# Designing a Minibinder Against an Immunity Protein 30 Domain

## The starting design and how it sat

The target was an Immunity protein 30 domain-containing protein from the cyanobacterium Chamaesiphon. The sequence used may be one domain of a longer protein.

Target sequence: MLDKEKIVKIINEIDSLFIEDTRYPIFWNQLTQLLSEDEQETIDFLDSCNDENIINNISSIFDNISSNLQSNKFIKCLKRLEIKFPNLLLYPMIEAAVYSMET

The binder was a minibinder of 81 residues, built from four helices.

Starting design: MKEELKELLRLLKEFIKAGESNEDIAEVYELVLDEIRELKKINSEAEEIKYRFKAIGPKLGDKKYAEKIVKTLDEIIELLE

Predicted starting complex, target first:
Amino acid sequence: MLDKEKIVKIINEIDSLFIEDTRYPIFWNQLTQLLSEDEQETIDFLDSCNDENIINNISSIFDNISSNLQSNKFIKCLKRLEIKFPNLLLYPMIEAAVYSMET
Amino acid sequence: MKEELKELLRLLKEFIKAGESNEDIAEVYELVLDEIRELKKINSEAEEIKYRFKAIGPKLGDKKYAEKIVKTLDEIIELLE
Repeated sequence: MLDKEKIVKIINEIDSLFIEDTRYPIFWNQLTQLLSEDEQETIDFLDSCNDENIINNISSIFDNISSNLQSNKFIKCLKRLEIKFPNLLLYPMIEAAVYSMET
Repeated sequence: MKEELKELLRLLKEFIKAGESNEDIAEVYELVLDEIRELKKINSEAEEIKYRFKAIGPKLGDKKYAEKIVKTLDEIIELLE
């Protein structure tokens, strides 16, 4: 079962970090675990999200989630996010997610 | 590999400083990410380079972070020597 409150808490922690903070891998690993537990719950969470900041912060780990899920449905979800949030520069992270399925 | 990665990092830095389009900046960001993927993961420098560079991604289109991004890119280049 997806723990949305914990996801938001971790994203708030990431938002508080300076760009040089050494703790990014810790928080990213926690988010990756949570968003890799259930493919459909992750897709539903992302599709229903209207908070640009949440999507932007998760984008750093799109490749890690994709590596775990191995899911074309997840990639299609990411491409919907690119259309929904055109101001975000998501395409490099989406391409990394595509690559992670084949490697 | 290290020389190609350094050249791309310098190019990304120059694009950000010159105020190139977000599309062009994102394209160079992707090329750097591709090169970082080829770094060996058993090297602690490779993991630091990877997460430091990935932390830049969400900030690429935000001009408030341009100076900090450029500083981070310089630090990554120093890690590559």

Every structure here was computed, and so was every verdict on binding; nothing was measured at the bench.

Helix 2 of the binder lay along the later part of the target. Its Asn22 touched the target's Leu89, Ala26 and Tyr29 rested on Pro92, and Arg37 lay against Tyr99. Glu30 touched Pro92 and Glu95, placing two negative charges close together. Helix 3 covered a different patch. There the binder's Tyr51, Lys54 and Ala55 gathered around the target's Trp28, and Lys54 also formed a salt bridge with Asp63. Pro58 met Asn56, and from helix 4, Lys68 reached Ile19.

Each variant below carried two replacements and was compared with the running best, meaning the best-ranked design up to that point. Only a variant that ranked better took over that role.

## Helix 3 beside Trp28 and Asp63

The first variant put leucine in place of Tyr51 and lysine in place of Ala55. It ranked worse than the starting design, which remained the running best. Leu51 kept the contacts with the target's Pro25 and Trp28 but lost Thr22. Lys55 still touched Tyr24 and Trp28, added Ile19, and its side chain hydrogen-bonded to the backbone of Asp21. A likely cost was placing a charged group among largely nonpolar neighbors, though the two replacements could not be separated.

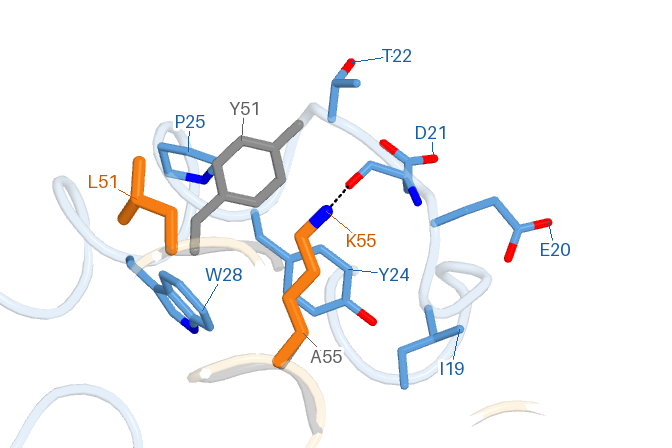
Leucine in place of Tyr51 and lysine in place of Ala55 (new side chains orange, old ones gray), near the target's Tyr24, Pro25 and Trp28 (blue). Each close-up shows one of several predicted models, with close polar atoms joined by dashes; the text follows the consensus of the predictions, so the two can differ.

The next variant had aspartate in place of Glu27, on helix 2, and methionine in place of Lys54. The predicted effect was negative, and neither replacement was kept. Asp27 gained hydrogen bonds to the target's Tyr91 through both backbone and side chain. Met54 still packed against Trp28, but it could not keep the salt bridge with Asp63. Losing that positive charge may have hurt, even though the binder's Lys50 now paired with Asp63.

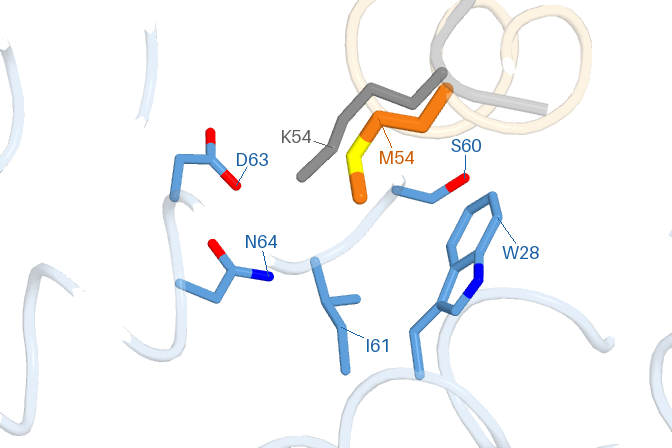
Methionine in place of Lys54, near the target's Trp28, Ser60 and Asp63.

Then came tyrosine in place of Glu27 and valine in place of Ala55. This pair was predicted to be helpful, and the variant became the running best. Tyr27 found no steady partner on the target. Val55 kept Ala55's contacts with Tyr24 and Trp28 and added Ile19. A larger nonpolar side chain plausibly suited that greasy patch, although the pair was only tested together.

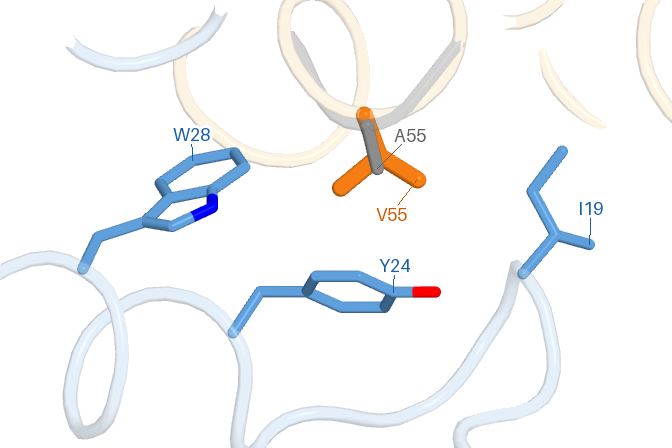
Valine in place of Ala55, near the target's Ile19, Tyr24 and Trp28.

Phenylalanine in place of Tyr51 was next, along with alanine in place of Lys54. The modelled interaction got weaker, so the running best stood. Phe51 gained many neighbors: where Tyr51 had touched only Pro25, it also met Trp28, Asn29, Ile61 and Asn64 of the target. Ala54 kept Trp28 but gave up the salt bridge with Asp63, a plausible cost. The whole binder also shifted on the target, and Val55 lost Trp28, so the drop cannot be pinned to one residue.

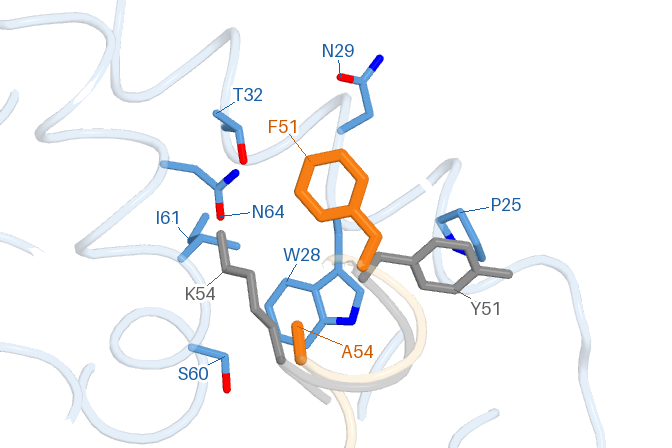
Phenylalanine in place of Tyr51 and alanine in place of Lys54, with the old binder laid onto the new pose, near the target's Pro25, Trp28 and Ser60.

The following variant placed threonine at Val55 and leucine at Lys59. It ranked far worse and was dropped. Thr55 still touched Ile19, Tyr24 and Trp28, so the list of neighbors did not change; what changed was a polar hydroxyl in a mostly nonpolar setting, which may have counted against it. Leu59 hardly reached Ile19, which Lys59 had packed against, and Pro58 lost its packing on Asn56.

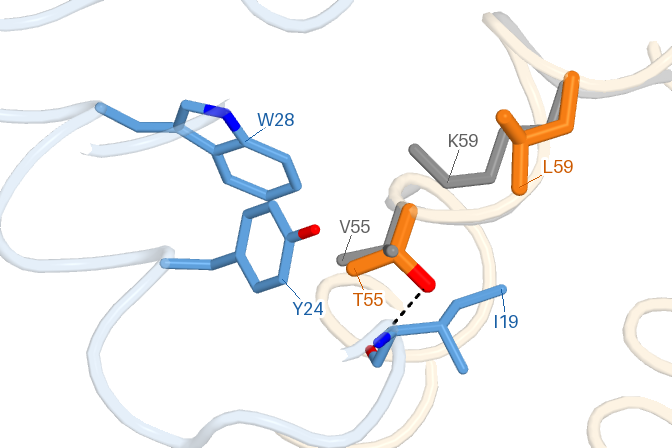
Threonine in place of Val55 and leucine in place of Lys59, near the target's Ile19, Tyr24 and Trp28.

## The loop before helix 2, and the side facing Ile19

Here proline replaced Ser21, in the loop between helices 1 and 2, and valine replaced Ile69 on helix 4. The pair was predicted to be very harmful, and the running best did not change. Neither Ser21 nor Pro21 had a steady contact with the target, and Ile69 had only grazed Ile19 before Val69 lost even that. These small changes do not explain so large a drop. Proline restricts the backbone, so the binder's own loop may have suffered.

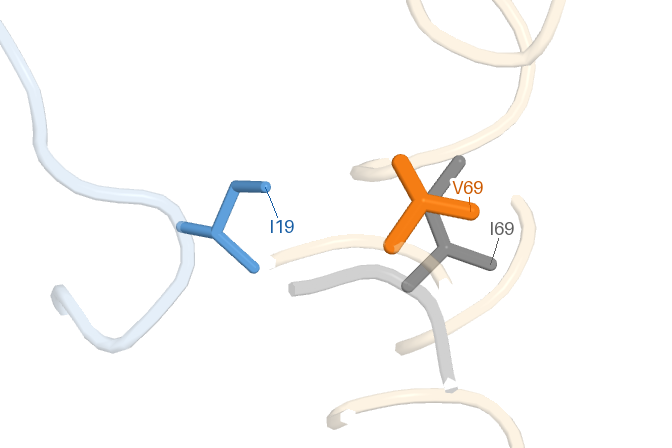
Valine in place of Ile69, near the target's Ile19.

Next, arginine took the place of Lys54 and asparagine that of Ile56. This variant also ranked far worse and was set aside. In the running best, Lys54 held Trp28 and Asp63 while Ile56 packed against Ile19. With both replaced, the model no longer gave a placement that could be trusted, so no new contacts can be read. Arginine keeps the positive charge; asparagine puts a polar group where a nonpolar one had met Ile19, which may have been the greater problem.

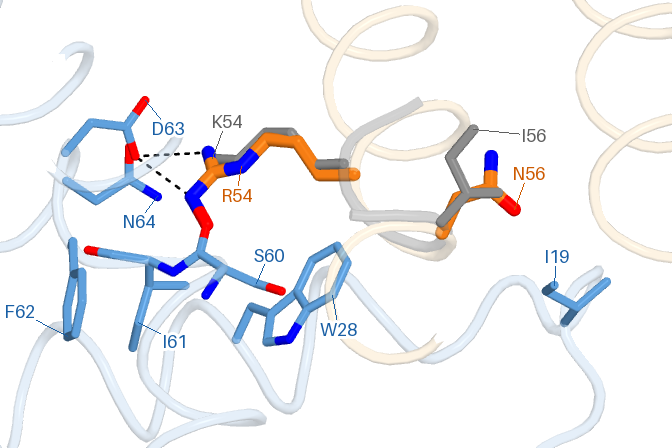
Arginine in place of Lys54 and asparagine in place of Ile56, near the target's Ile19, Trp28 and Asp63.

## Helix 2 beside Glu95, and the loop after helix 3

Another variant paired arginine in place of Glu30 with phenylalanine in place of Gly61. Its predicted effect was positive, and it became the running best. Glu30 had sat near the target's Glu95, like charge against like. Arg30 kept the contacts with Tyr91 and Pro92 and formed a salt bridge with Glu95, an attraction in place of a repulsion. In the loop, Phe61 packed firmly on Leu89, which Gly61 had only brushed. The two shares of the gain were not separated.

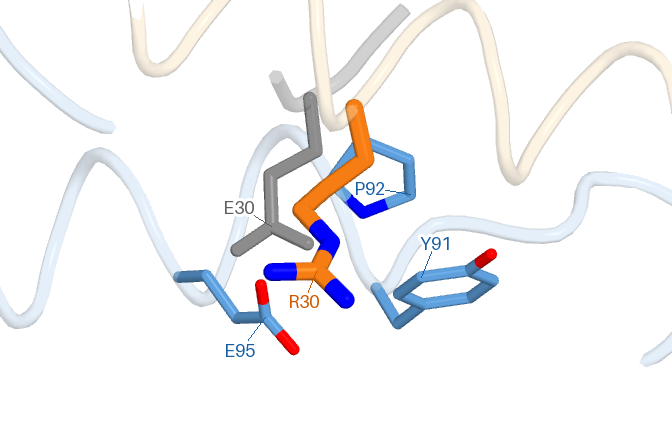
Arginine in place of Glu30, near the target's Tyr91, Pro92 and Glu95.

Farther along helix 2, tyrosine stood in for Arg37, while alanine stood in for Lys68 on helix 4. The variant ranked worse, and the previous design was kept. On paper Tyr37 looked well placed: it held on to Tyr99, touched Ala96, and hydrogen-bonded to Asp63 and Ser100. Ala68, however, scarcely touched Ile19, where Lys68 had packed. That shorter reach may have contributed, but Glu38 also lost a hydrogen bond to Tyr99.

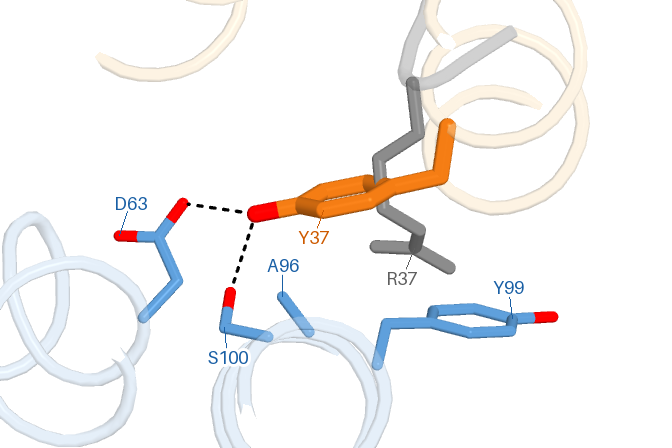
Tyrosine in place of Arg37, near the target's Asp63, Ala96, Tyr99 and Ser100.

## Helix 2 beside Tyr91 and Pro92

Glutamate in place of Tyr27 then returned that position to its original residue, accompanied by valine in place of Ile69. The result was about even with the running best, which was retained. Glu27 preserved the backbone hydrogen bond to the target's Tyr91 and added one from its side chain, while Glu38 lost its hydrogen bond to Tyr99. Val69 grazed Ile19 just as Ile69 had.

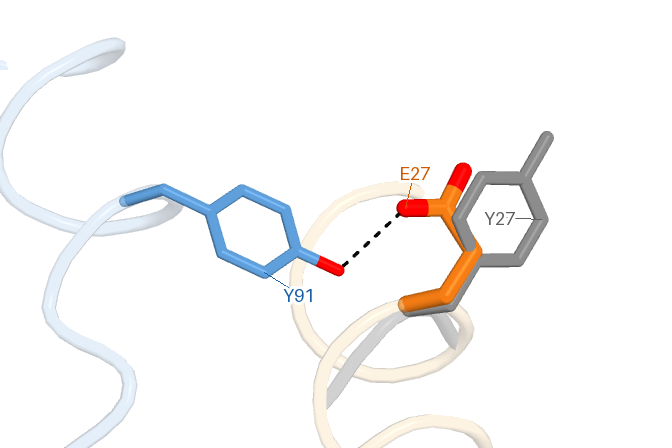
Glutamate in place of Tyr27, near the target's Tyr91.

The next variant had glutamate in place of Arg30 and serine in place of Thr72. It was predicted to be strongly harmful and went no further. Glu30 still touched Tyr91 and Pro92, but the salt bridge with Glu95 was gone. Bringing back a negative charge beside Glu95 probably mattered, in keeping with the earlier change from glutamate to arginine. Ser72, like Thr72, only grazed Ile19, though Ile56 and Lys68 lost their packing there.

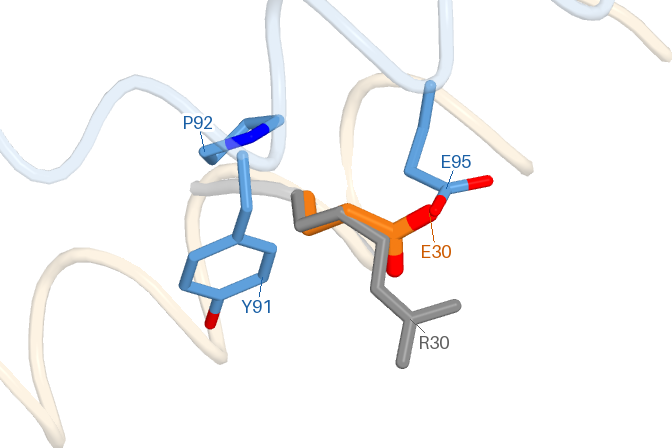
Glutamate in place of Arg30, near the target's Tyr91, Pro92 and Glu95.

With alanine in place of Tyr29 and threonine in place of Lys59, the modelled interaction became much weaker, and the running best stayed put. Tyr29 had packed on Pro92, and Lys59 on Ile19. Afterwards the model offered no dependable placement. Removing a large aromatic side chain from helix 2 was a plausible cause, but the threonine may have played a part.

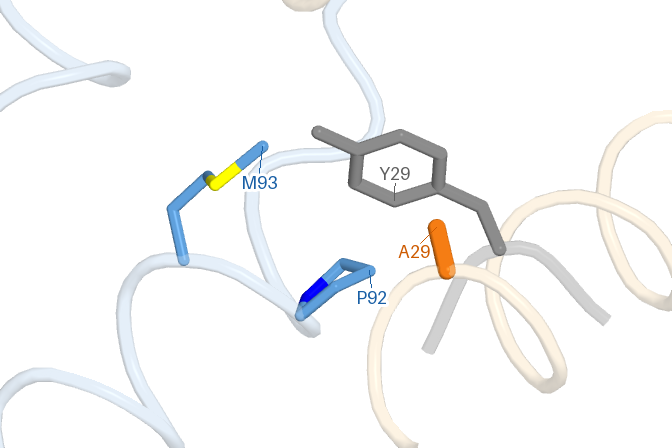
Alanine in place of Tyr29, near the target's Pro92 and Met93.

Glutamate in place of Tyr27 was tried again, this time beside isoleucine in place of Tyr51. The variant ranked better and became the running best. Glu27 again hydrogen-bonded to Tyr91 through backbone and side chain. Because that same replacement had made little difference beside Val69, Ile51 probably supplied most of the gain. The contacts do not show how: Tyr51 and Ile51 both packed on Pro25, and some contacts elsewhere were lost.

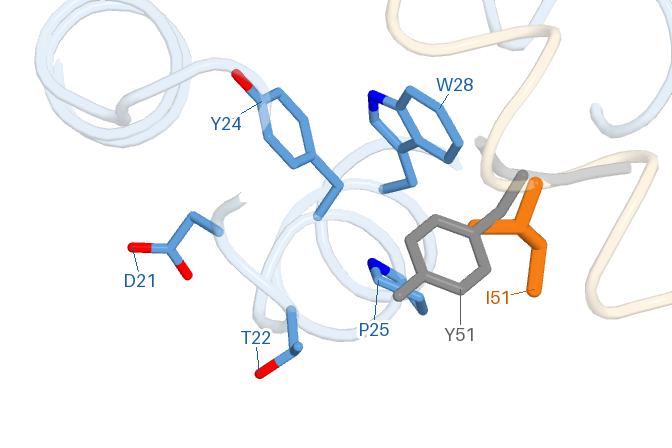
Isoleucine in place of Tyr51, near the target's Pro25 and Trp28.

## The Leu89 loop, helix 4 and the outer positions

Attention returned to the loop, with tyrosine in place of Phe61 and valine in place of Ile69. The pair was predicted to be harmless but no improvement, so it was not carried forward. Tyr61 packed on Leu89 as Phe61 had; both are aromatic and similar in size. Glu23 lost its contact with Leu89, while Lys59 regained Ile19.

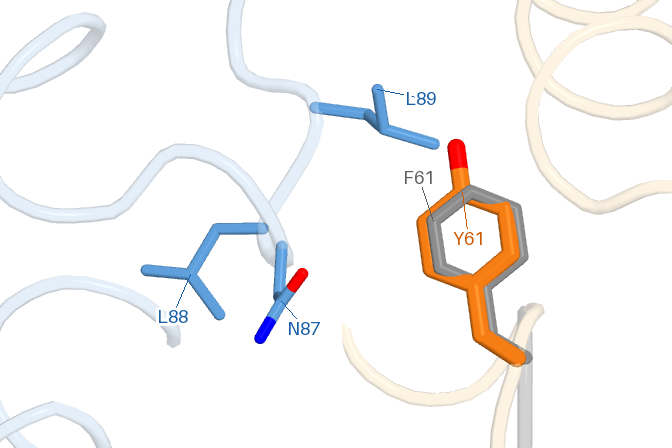
Tyrosine in place of Phe61, near the target's Leu88 and Leu89.

Valine in place of Ile49 and lysine in place of Ala66 followed. The predicted effect was close to nil, and the running best held. None of these side chains, old or new, had a steady contact with the target, which fits the flat result.

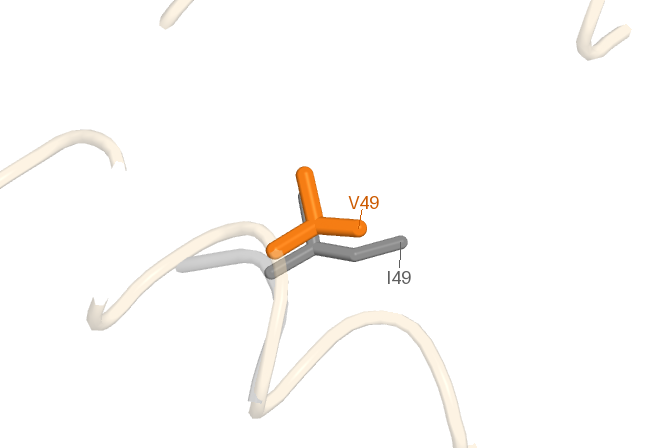
Valine in place of Ile49, with no target residue close enough to be drawn.

Back on helix 3, asparagine replaced Lys54 and histidine replaced Pro58. This variant ranked worse and was not adopted. Asn54 kept Trp28 and the side-chain hydrogen bond to the backbone of Ser60, but lacked the charge for a salt bridge with Asp63, a likely loss. His58 kept the backbone hydrogen bond to Asn56, and also touched Ile14 and hydrogen-bonded to Asn57. Those additions did not rescue the ranking.

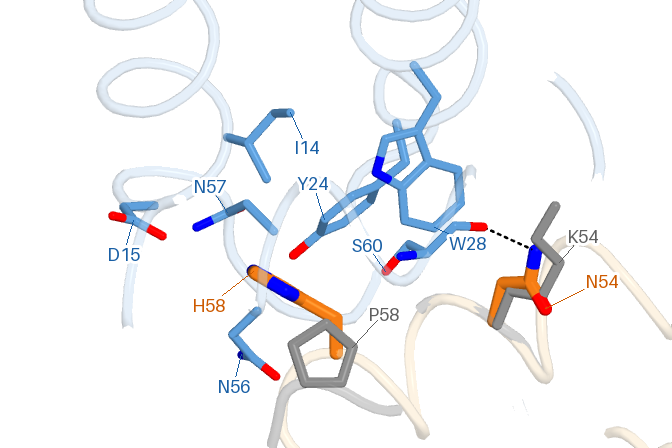
Histidine in place of Pro58 and asparagine in place of Lys54, near the target's Ile14, Trp28, Asn56 and Asn57.

Tyrosine in place of Phe61 came up again, now with leucine in place of Ile16 on helix 1. Little changed in the ranking, and the running best was kept. Tyr61 again packed on Leu89, and position 16 had no steady contact with the target either way.

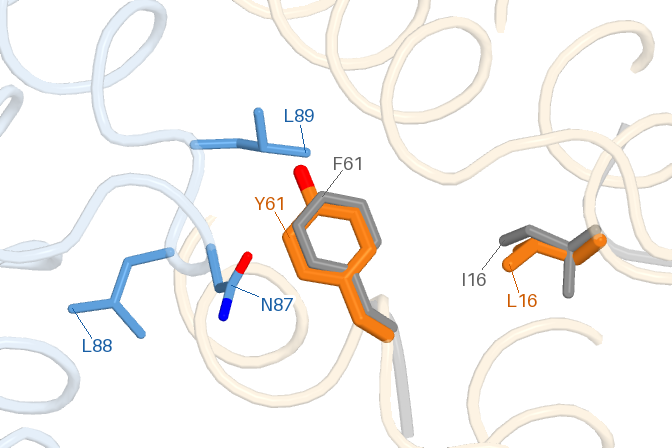
Tyrosine in place of Phe61 and leucine in place of Ile16, near the target's Leu88 and Leu89.

The same tyrosine at Phe61 was then joined by asparagine in place of Asp62. Once more the variant was about level and was not carried forward. The aromatic contact with Leu89 persisted, and neither Asp62 nor Asn62 met the target steadily.

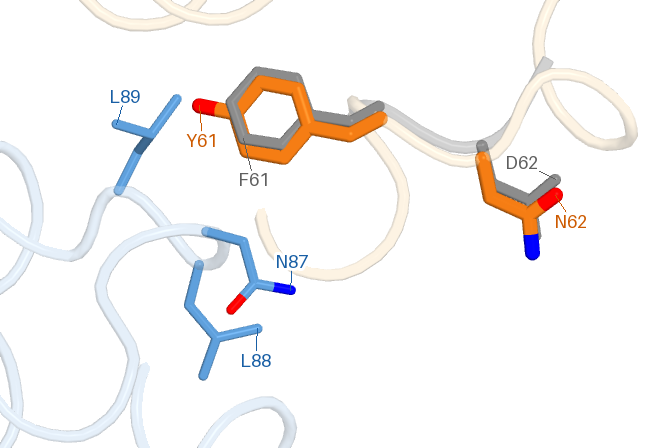
Tyrosine in place of Phe61 and asparagine in place of Asp62, near the target's Leu88 and Leu89.

Finally, valine in place of Ile69 was combined with glutamine in place of Thr72. The two were predicted to be harmless together, with no gain to justify a change. Gln72 packed on Ile19, which Thr72 had only grazed, but Ile56 and Lys68 lost their contacts with the same residue. That exchange may explain the even result.

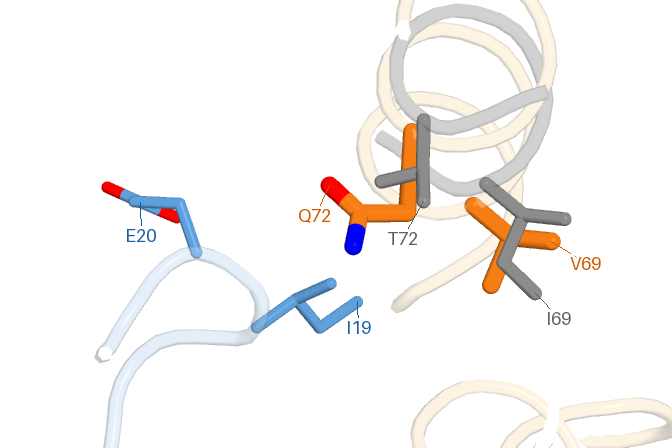
Glutamine in place of Thr72 and valine in place of Ile69, near the target's Ile19 and Glu20.

## The final design

The overall best was the variant that joined Glu27 with Ile51. It was predicted to be far better than the starting design, from which it differed at four positions: Arg30, Ile51, Val55 and Phe61.

Final design: MKEELKELLRLLKEFIKAGESNEDIAEVYRLVLDEIRELKKINSEAEEIKIRFKVIGPKLFDKKYAEKIVKTLDEIIELLE

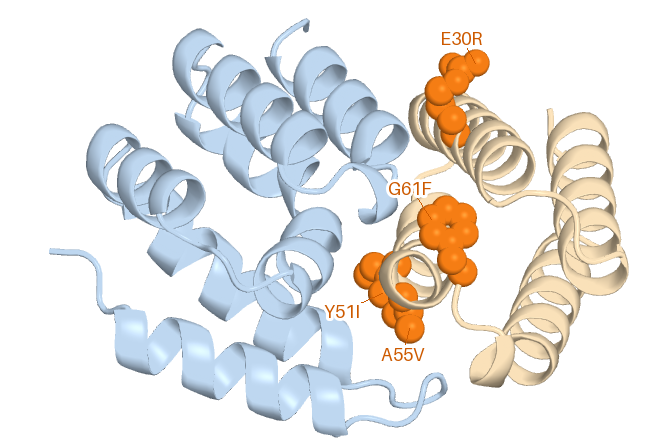
The whole final complex, with the target pale blue, the binder pale orange, and the side chains that differ from the start as orange spheres.

## What this target wants from a binder

On helix 2, the predictions favored a positive charge at position 30, facing the target's Glu95. Arginine there went with a gain, and returning to glutamate went with a large loss, though each change had a partner. Tyr29 was best left as a large aromatic, since the variant with alanine lost its reliable placement. Glutamate served well at position 27, beside Tyr91.

On helix 3, position 55 favored a compact nonpolar side chain such as valine against Ile19, Tyr24 and Trp28; the variants with lysine or threonine fared worse. Position 54 favored lysine, which could touch Trp28 and pair with Asp63. Methionine, alanine, asparagine and even arginine all appeared in weaker variants, always alongside another replacement. Isoleucine looked best at position 51, but the leucine and phenylalanine variants also carried changes at 55 or 54, so that preference is less certain. Ile56 and Pro58 were safer left alone.

In the loop after helix 3, an aromatic at position 61 suited Leu89, with phenylalanine and tyrosine nearly interchangeable. Proline at position 21 was best avoided: its partner, Val69, proved harmless in other company. Positions 16, 49, 62, 66 and 69 tolerated the modest changes tried in the later designs, leaving room to adjust them for other reasons.